# A nanobody against the helix and strand surface of prefoldin beta

The nanobody covers a patch of archaeal prefoldin subunit beta where two helices run beside a beta strand, offering nonpolar side chains, a charged rim and an exposed backbone edge. All structures and binding effects here are computed, not measured.

Target sequence: MSQELPQDIQQKIRNFQVLQQNLQSLNEQKYSLEAQLKEITTAKEFLEKAPGEAKIFKSIGGLMVESAKDKAMVDLKENEEIISTRVKKLDLTIEKTKAKFEEMKNDINSSLKNRMG

Starting nanobody: QVQLVESGGGLVQPGGSLRLSCAASRSLSYYNIVGWYRQAPGKERESVASHGGLGFTAYADSVKGRFTISRDNAKNTVYLQMNSLKPEDTAVYYCTTRRAGSDEESWGQGTQVTVSS

Numbering is sequential along each chain, not by an antibody scheme, and replacements are always in the binder. At the start, CDR2 residues Gly55, Thr57 and Tyr59 pair with the backbone of target Ser59, Phe57 and Lys55. CDR1 and CDR3 rest on the helix bearing target Glu39, Glu45 and Phe46.

## Between the helices

The first mutant changes tyrosine 31 to threonine, histidine 51 to tyrosine and leucine 54 to tryptophan. It is predicted to improve binding and becomes the running best. Leu54 touches only one helix, whereas Trp54 spans target Gln36, Glu39 and Ile40 on that helix and Leu76, Asn79 and Ile83 on the other, adding backbone hydrogen bonds to target Glu39 and Lys58. Binder Gly52 also gains a backbone bond to target Ala43. Thr31 loses target Glu39 and position 51 stays peripheral, so the broad indole is the likeliest contributor, though it is not tested alone.

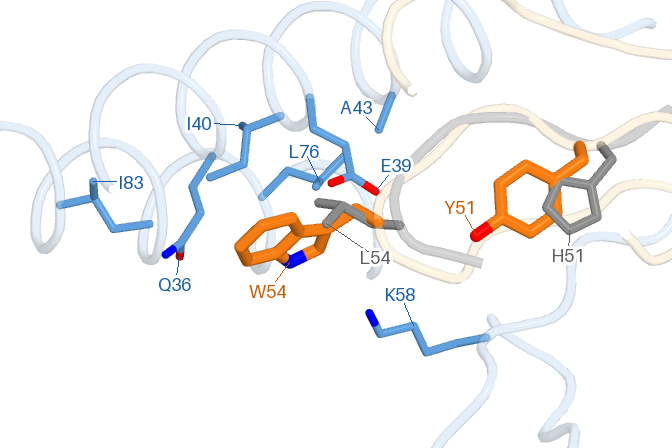
Leucine 54 to tryptophan and histidine 51 to tyrosine, with old side chains gray, new ones orange and target residues, including Ile40 and Leu76, blue. Each close-up shows one of several predicted models, with close polar atoms joined by dashes; a bond that most other predictions lack is treated as absent in the text.

## The strand edge and target Phe46

With isoleucine 33 to tyrosine, phenylalanine 56 to leucine and threonine 57 to isoleucine, predicted binding is much weaker. No reliable pose emerges. Ile33 had sat against target Thr42 and Phe46, where tyrosine may be too bulky.

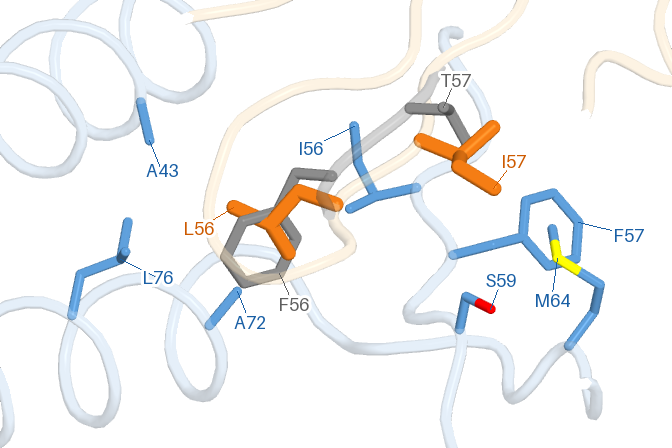
Phenylalanine 56 to leucine and threonine 57 to isoleucine, near target Phe57 and Leu76.

Changing threonine 57 to valine and alanine 100 to lysine is predicted to impair binding. Val57 keeps its backbone bond and adds packing against target Phe57 and Met64, while Lys100 reaches target Thr41 and Glu45. These added contacts do not explain the loss.

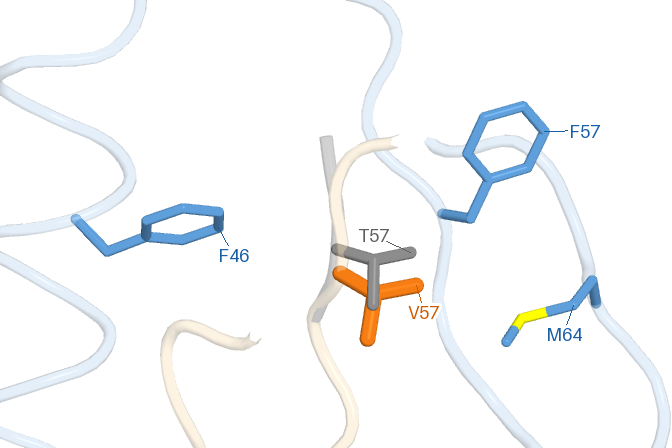
Threonine 57 to valine, beside target Phe57 and Met64.

Serine 50 to aspartate, phenylalanine 56 to leucine and alanine 100 to serine together come out behind in the prediction. Leu56 keeps the ring's partners and Ser100 gains a hydrogen bond to target Glu45, but Trp54 loses its bond to target Lys58. Placing a carboxylate against target Phe46 may also be costly.

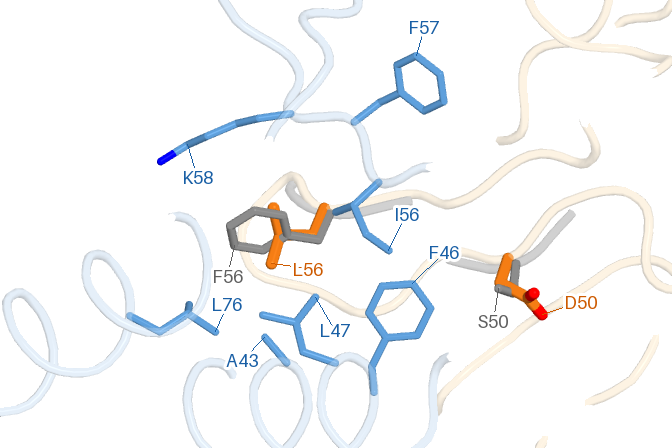
Phenylalanine 56 to leucine and serine 50 to aspartate, around target Phe46.

Predicted binding is stronger with serine 50 to glycine and alanine 58 to isoleucine, and both are carried forward. Ala58 meets only target Phe46; Ile58 also reaches target Ala50, Ala54 and Ile56. Binder positions 50 and 56 meanwhile ease off target Phe46. The branched hydrocarbon plausibly fills a nonpolar hollow that alanine leaves open.

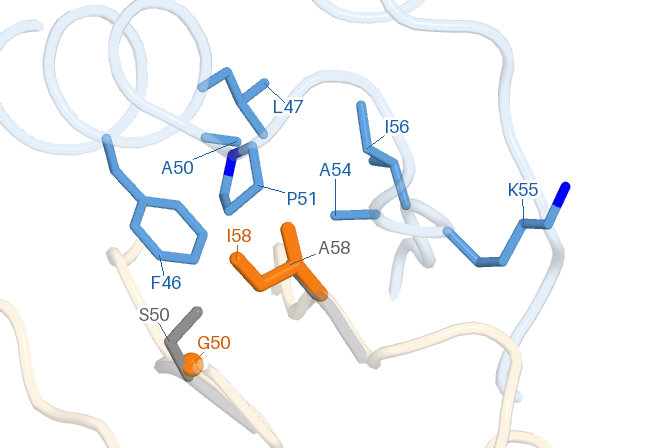
Alanine 58 to isoleucine and serine 50 to glycine, with target Phe46, Ala50 and Ala54.

## The helix face under the loops

The modelled interface deteriorates sharply with tyrosine 51 to phenylalanine and glycine 52 to phenylalanine, leaving no dependable pose. Gly52 lies backbone to backbone with target Ala43, probably with little room for a ring.

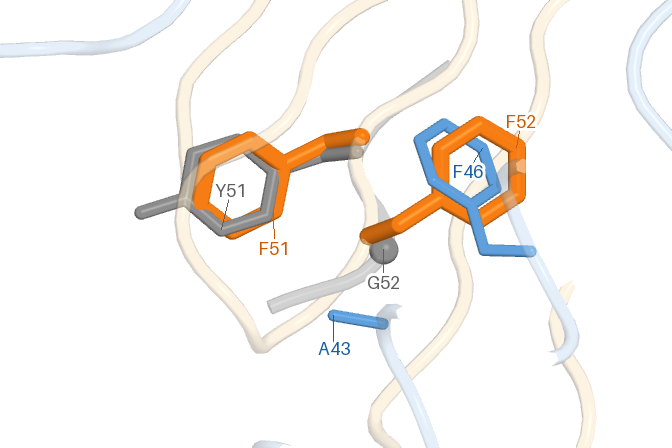
Glycine 52 and tyrosine 51 to phenylalanine, overlaid on the earlier pose by target Ala43 and Phe46.

Glycine 50 to aspartate with arginine 98 to histidine is predicted to impair binding. The salt bridge from Arg98 to target Glu45 disappears, and the shorter histidine finds no lasting partner. Aspartate again meets target Phe46, so either replacement could be responsible.

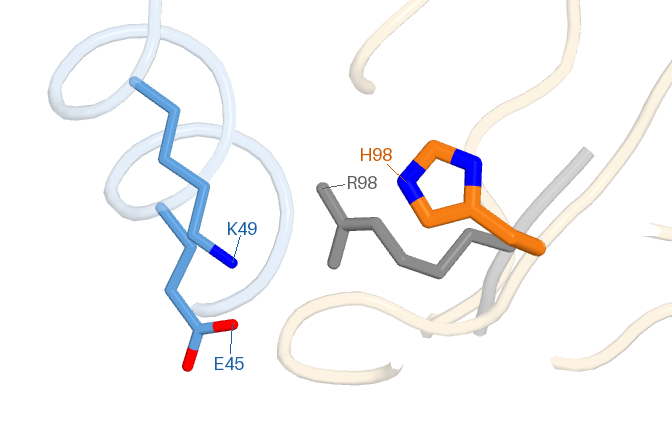
Arginine 98 to histidine, opposite target Glu45 and Lys49.

A mutant combining tyrosine 30 to methionine, glycine 50 to arginine and glycine 52 to asparagine falls far behind in the prediction. Its placement is uncertain, but enlarging both glycines may crowd the helix.

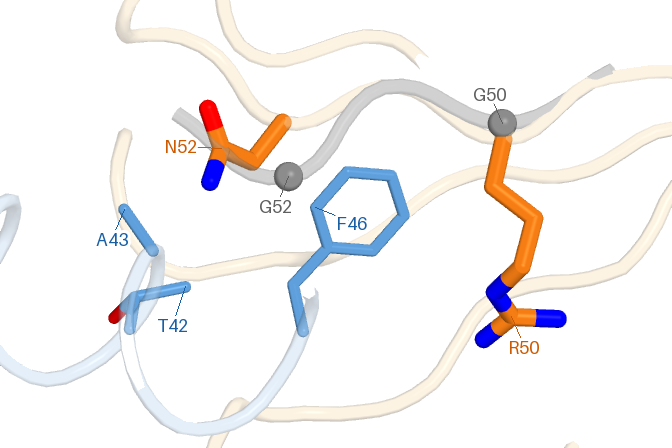
Glycine 52 to asparagine and glycine 50 to arginine, on the earlier pose near target Ala43 and Phe46.

Tyrosine 30 to phenylalanine, tyrosine 51 to valine and arginine 98 to lysine give much weaker predicted binding. Lysine keeps the charge that suits target Glu45, but without a trustworthy pose the cause stays open.

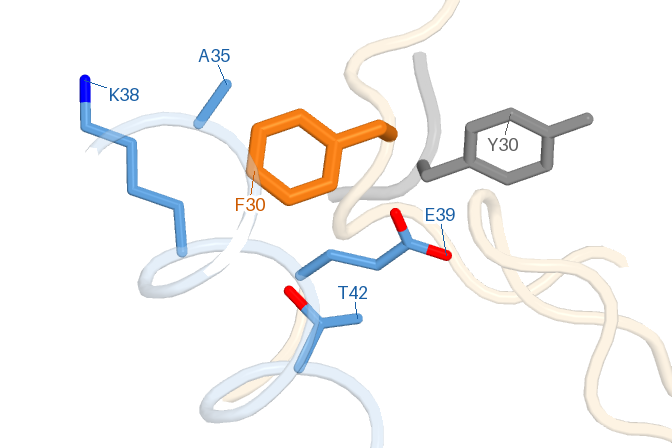
Tyrosine 30 to phenylalanine, on the earlier pose beside target Lys38 and Glu39.

With tyrosine 30 to valine, glycine 50 to leucine and tyrosine 51 to asparagine, the modelled interface deteriorates severely. No convincing complex remains to show whether valine can replace the packing of Tyr30 against target Glu39.

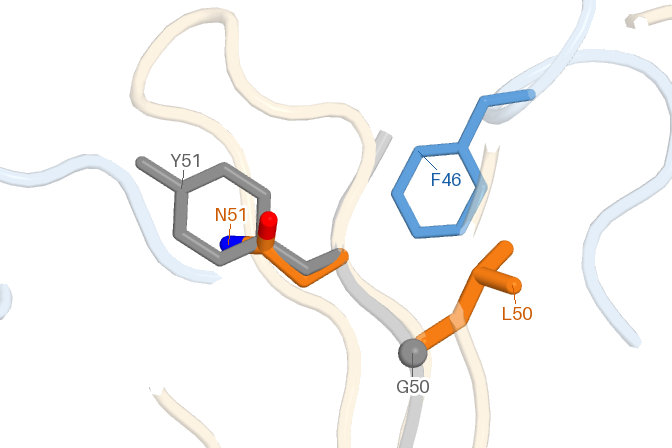
Glycine 50 to leucine and tyrosine 51 to asparagine, on the earlier pose at target Phe46.

Tyrosine 30 to arginine, glycine 50 to serine and glycine 52 to isoleucine come out behind in the prediction. Neither Arg30 nor Ser50 holds a contact. Ile52 leans on target Ala43 and Phe46 but gives up the backbone bond, which may be a poor exchange.

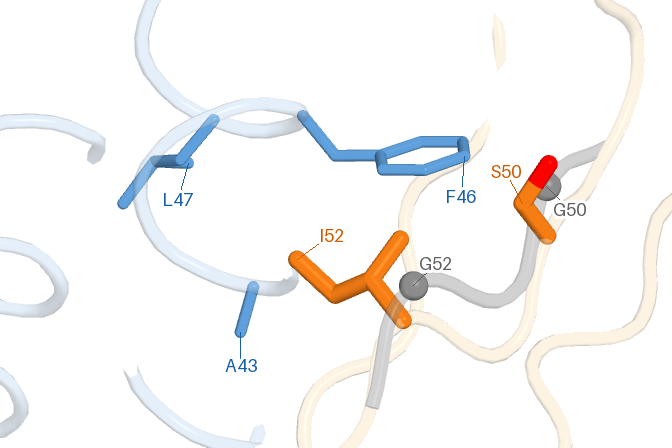
Glycine 52 to isoleucine and glycine 50 to serine, near target Ala43 and Phe46.

Predicted binding is far weaker after isoleucine 33 to valine, glycine 52 to alanine and phenylalanine 56 to leucine. The pose is unresolved; trimming two packing side chains while adding a methyl near target Ala43 could spoil the fit.

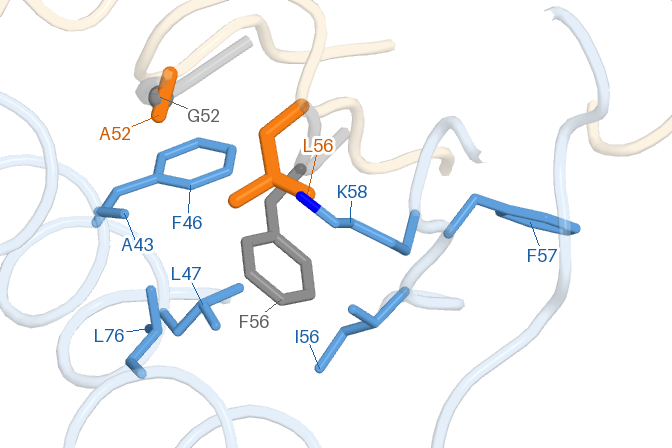
Phenylalanine 56 to leucine and glycine 52 to alanine, on the earlier pose with target Ala43 and Leu76.

Glycine 50 to serine, tyrosine 51 to phenylalanine and glycine 53 to alanine are predicted to impair binding greatly, with no settled pose. Gly53 only grazes target Glu39 and Ala43, so any role it has may lie in shaping the loop.

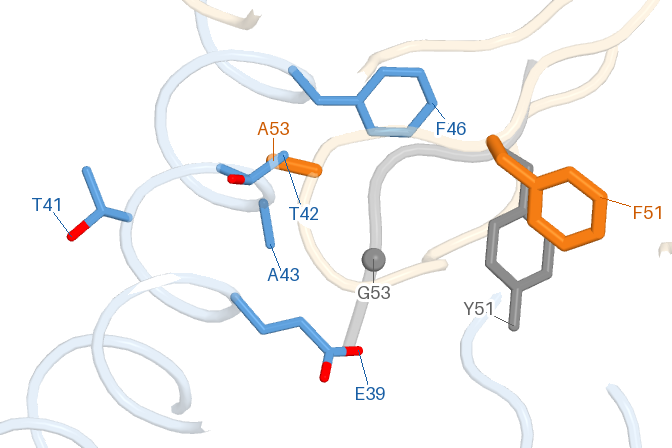
Glycine 53 to alanine and tyrosine 51 to phenylalanine, on the earlier pose along target Glu39 and Ala43.

Pairing tyrosine 30 to phenylalanine with tyrosine 51 to leucine also lands far behind in the prediction, without a reliable placement. Tyr51 hardly meets the target and might instead support CDR2, although the lost hydroxyl at position 30 cannot be excluded.

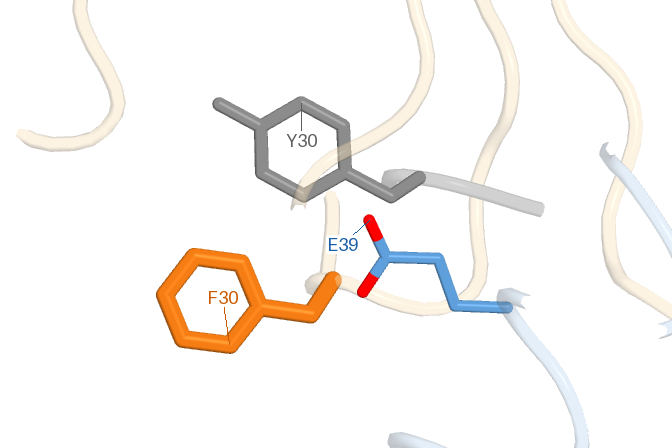
Tyrosine 30 to phenylalanine, beside target Glu39.

For tyrosine 51 to arginine with glycine 52 to serine, predicted binding is much weaker and the pose doubtful. The pair may disturb the loop's close approach to target Ala43.

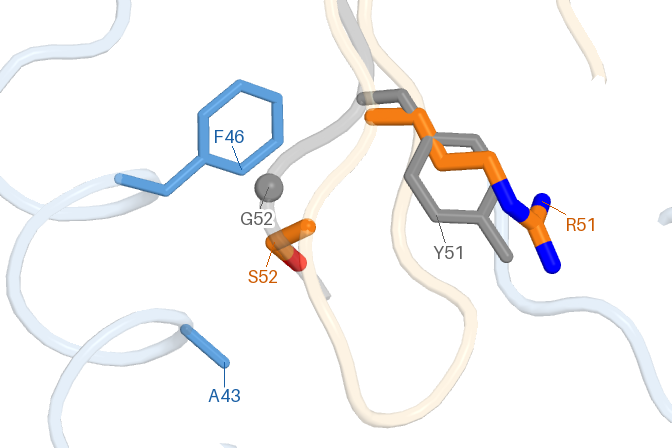
Glycine 52 to serine and tyrosine 51 to arginine, near target Ala43 and Phe46.

## Where CDR2 meets helices and strand

Tyrosine 30 to phenylalanine, isoleucine 33 to leucine and glycine 55 to phenylalanine make the modelled interface deteriorate drastically. No credible pose results. Gly55 pairs with target Ser59, and a ring could obstruct that pairing.

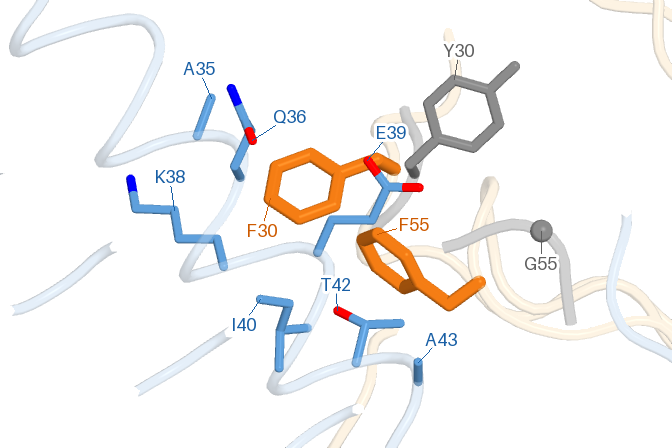
Glycine 55 and tyrosine 30 to phenylalanine, on the earlier pose with target Glu39 and Ile40.

Tyrosine 30 to lysine, glycine 50 to threonine and phenylalanine 56 to tyrosine leave predicted binding essentially unchanged, so the running best stands. Lys30 forms a salt bridge with target Glu39, Thr50 rests on target Phe46, and Tyr56 keeps the same neighbours. Losses along the strand, including the bond from Tyr59 to target Lys55, may offset the gains.

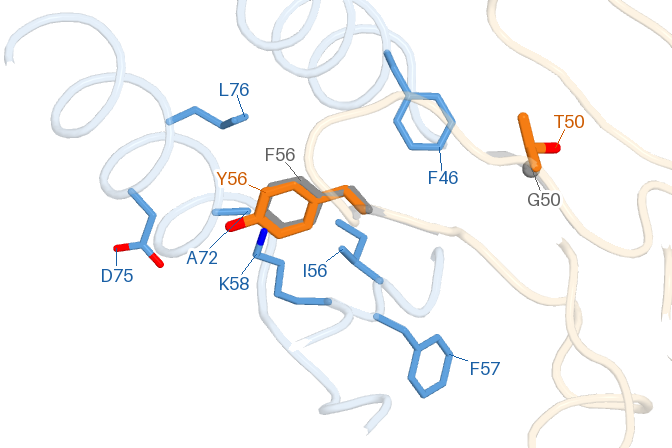
Phenylalanine 56 to tyrosine and glycine 50 to threonine, with target Phe46 and Asp75.

Glycine 50 to serine, tryptophan 54 to serine and alanine 100 to glycine come out far behind in the prediction. Ser54 keeps a backbone bond to target Lys58 but none of the indole's packing, and the binder's bonds to target Ala43 and Lys55 also go. This supports Trp54 as an anchor without isolating it.

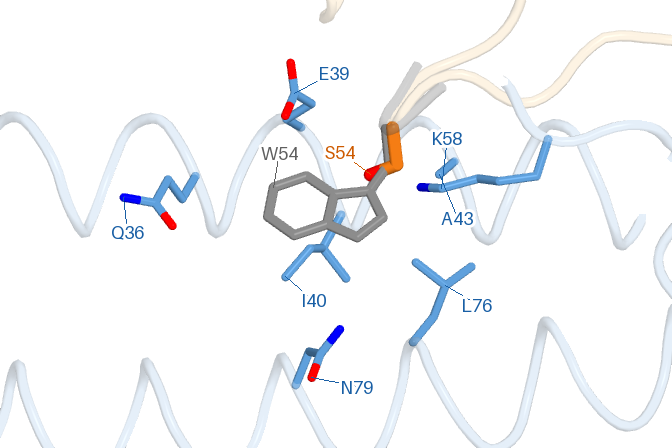
Tryptophan 54 to serine, among target Ile40, Leu76 and Asn79.

With phenylalanine 56 to tyrosine, threonine 57 to tyrosine and arginine 99 to leucine, the modelled interface improves, and all three are kept. Tyr56 still lies against target Leu47, Lys58, Ala72 and Leu76 and adds a hydrogen bond to target Asp75, absent in the earlier Tyr56 mutant. That bond may help, though the binder's packing against target Ile56 is lost. Tyr57 repeats threonine's contacts and position 99 stays off the target, so contacts reveal no role for either replacement.

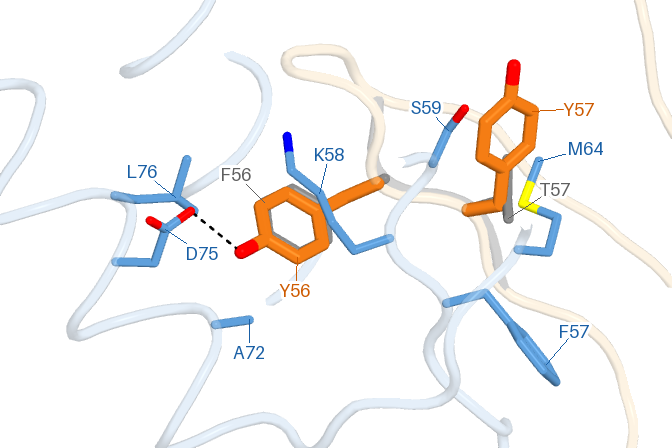
Phenylalanine 56 and threonine 57 to tyrosine, near target Phe57, Met64 and Asp75.

## The whole interface

That mutant is the overall best, with predicted binding far stronger than at the start. It carries Thr31, Gly50, Tyr51, Trp54, Tyr56, Tyr57, Ile58 and Leu99.

Final nanobody: QVQLVESGGGLVQPGGSLRLSCAASRSLSYTNIVGWYRQAPGKERESVAGYGGWGYYIYADSVKGRFTISRDNAKNTVYLQMNSLKPEDTAVYYCTTRLAGSDEESWGQGTQVTVSS

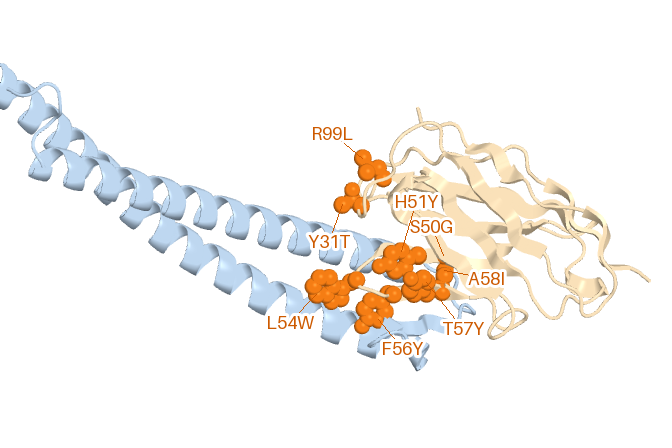
The final complex, with the target pale blue, the binder pale orange and side chains differing from the start as orange spheres.

The predictions favor an interface carried by CDR2: a large aromatic at 54 bridging the helices, an aromatic at 56 able to hydrogen bond to target Asp75, and a branched nonpolar side chain at 58 beside target Phe46. They favor keeping the strand pairing through binder positions 55, 57 and 59, with Ile33 against the helix and Arg98 facing target Glu45.

They disfavor a small residue at 54 and a charged or bulky one at 50, although threonine there appears tolerable. Every mutant that replaces Tyr51 or a glycine at 52, 53 or 55 falls behind. Since replacements always come in combination, these are inferences, but the safer predicted course is to preserve that glycine-rich loop and build packing from positions 54, 56 and 58.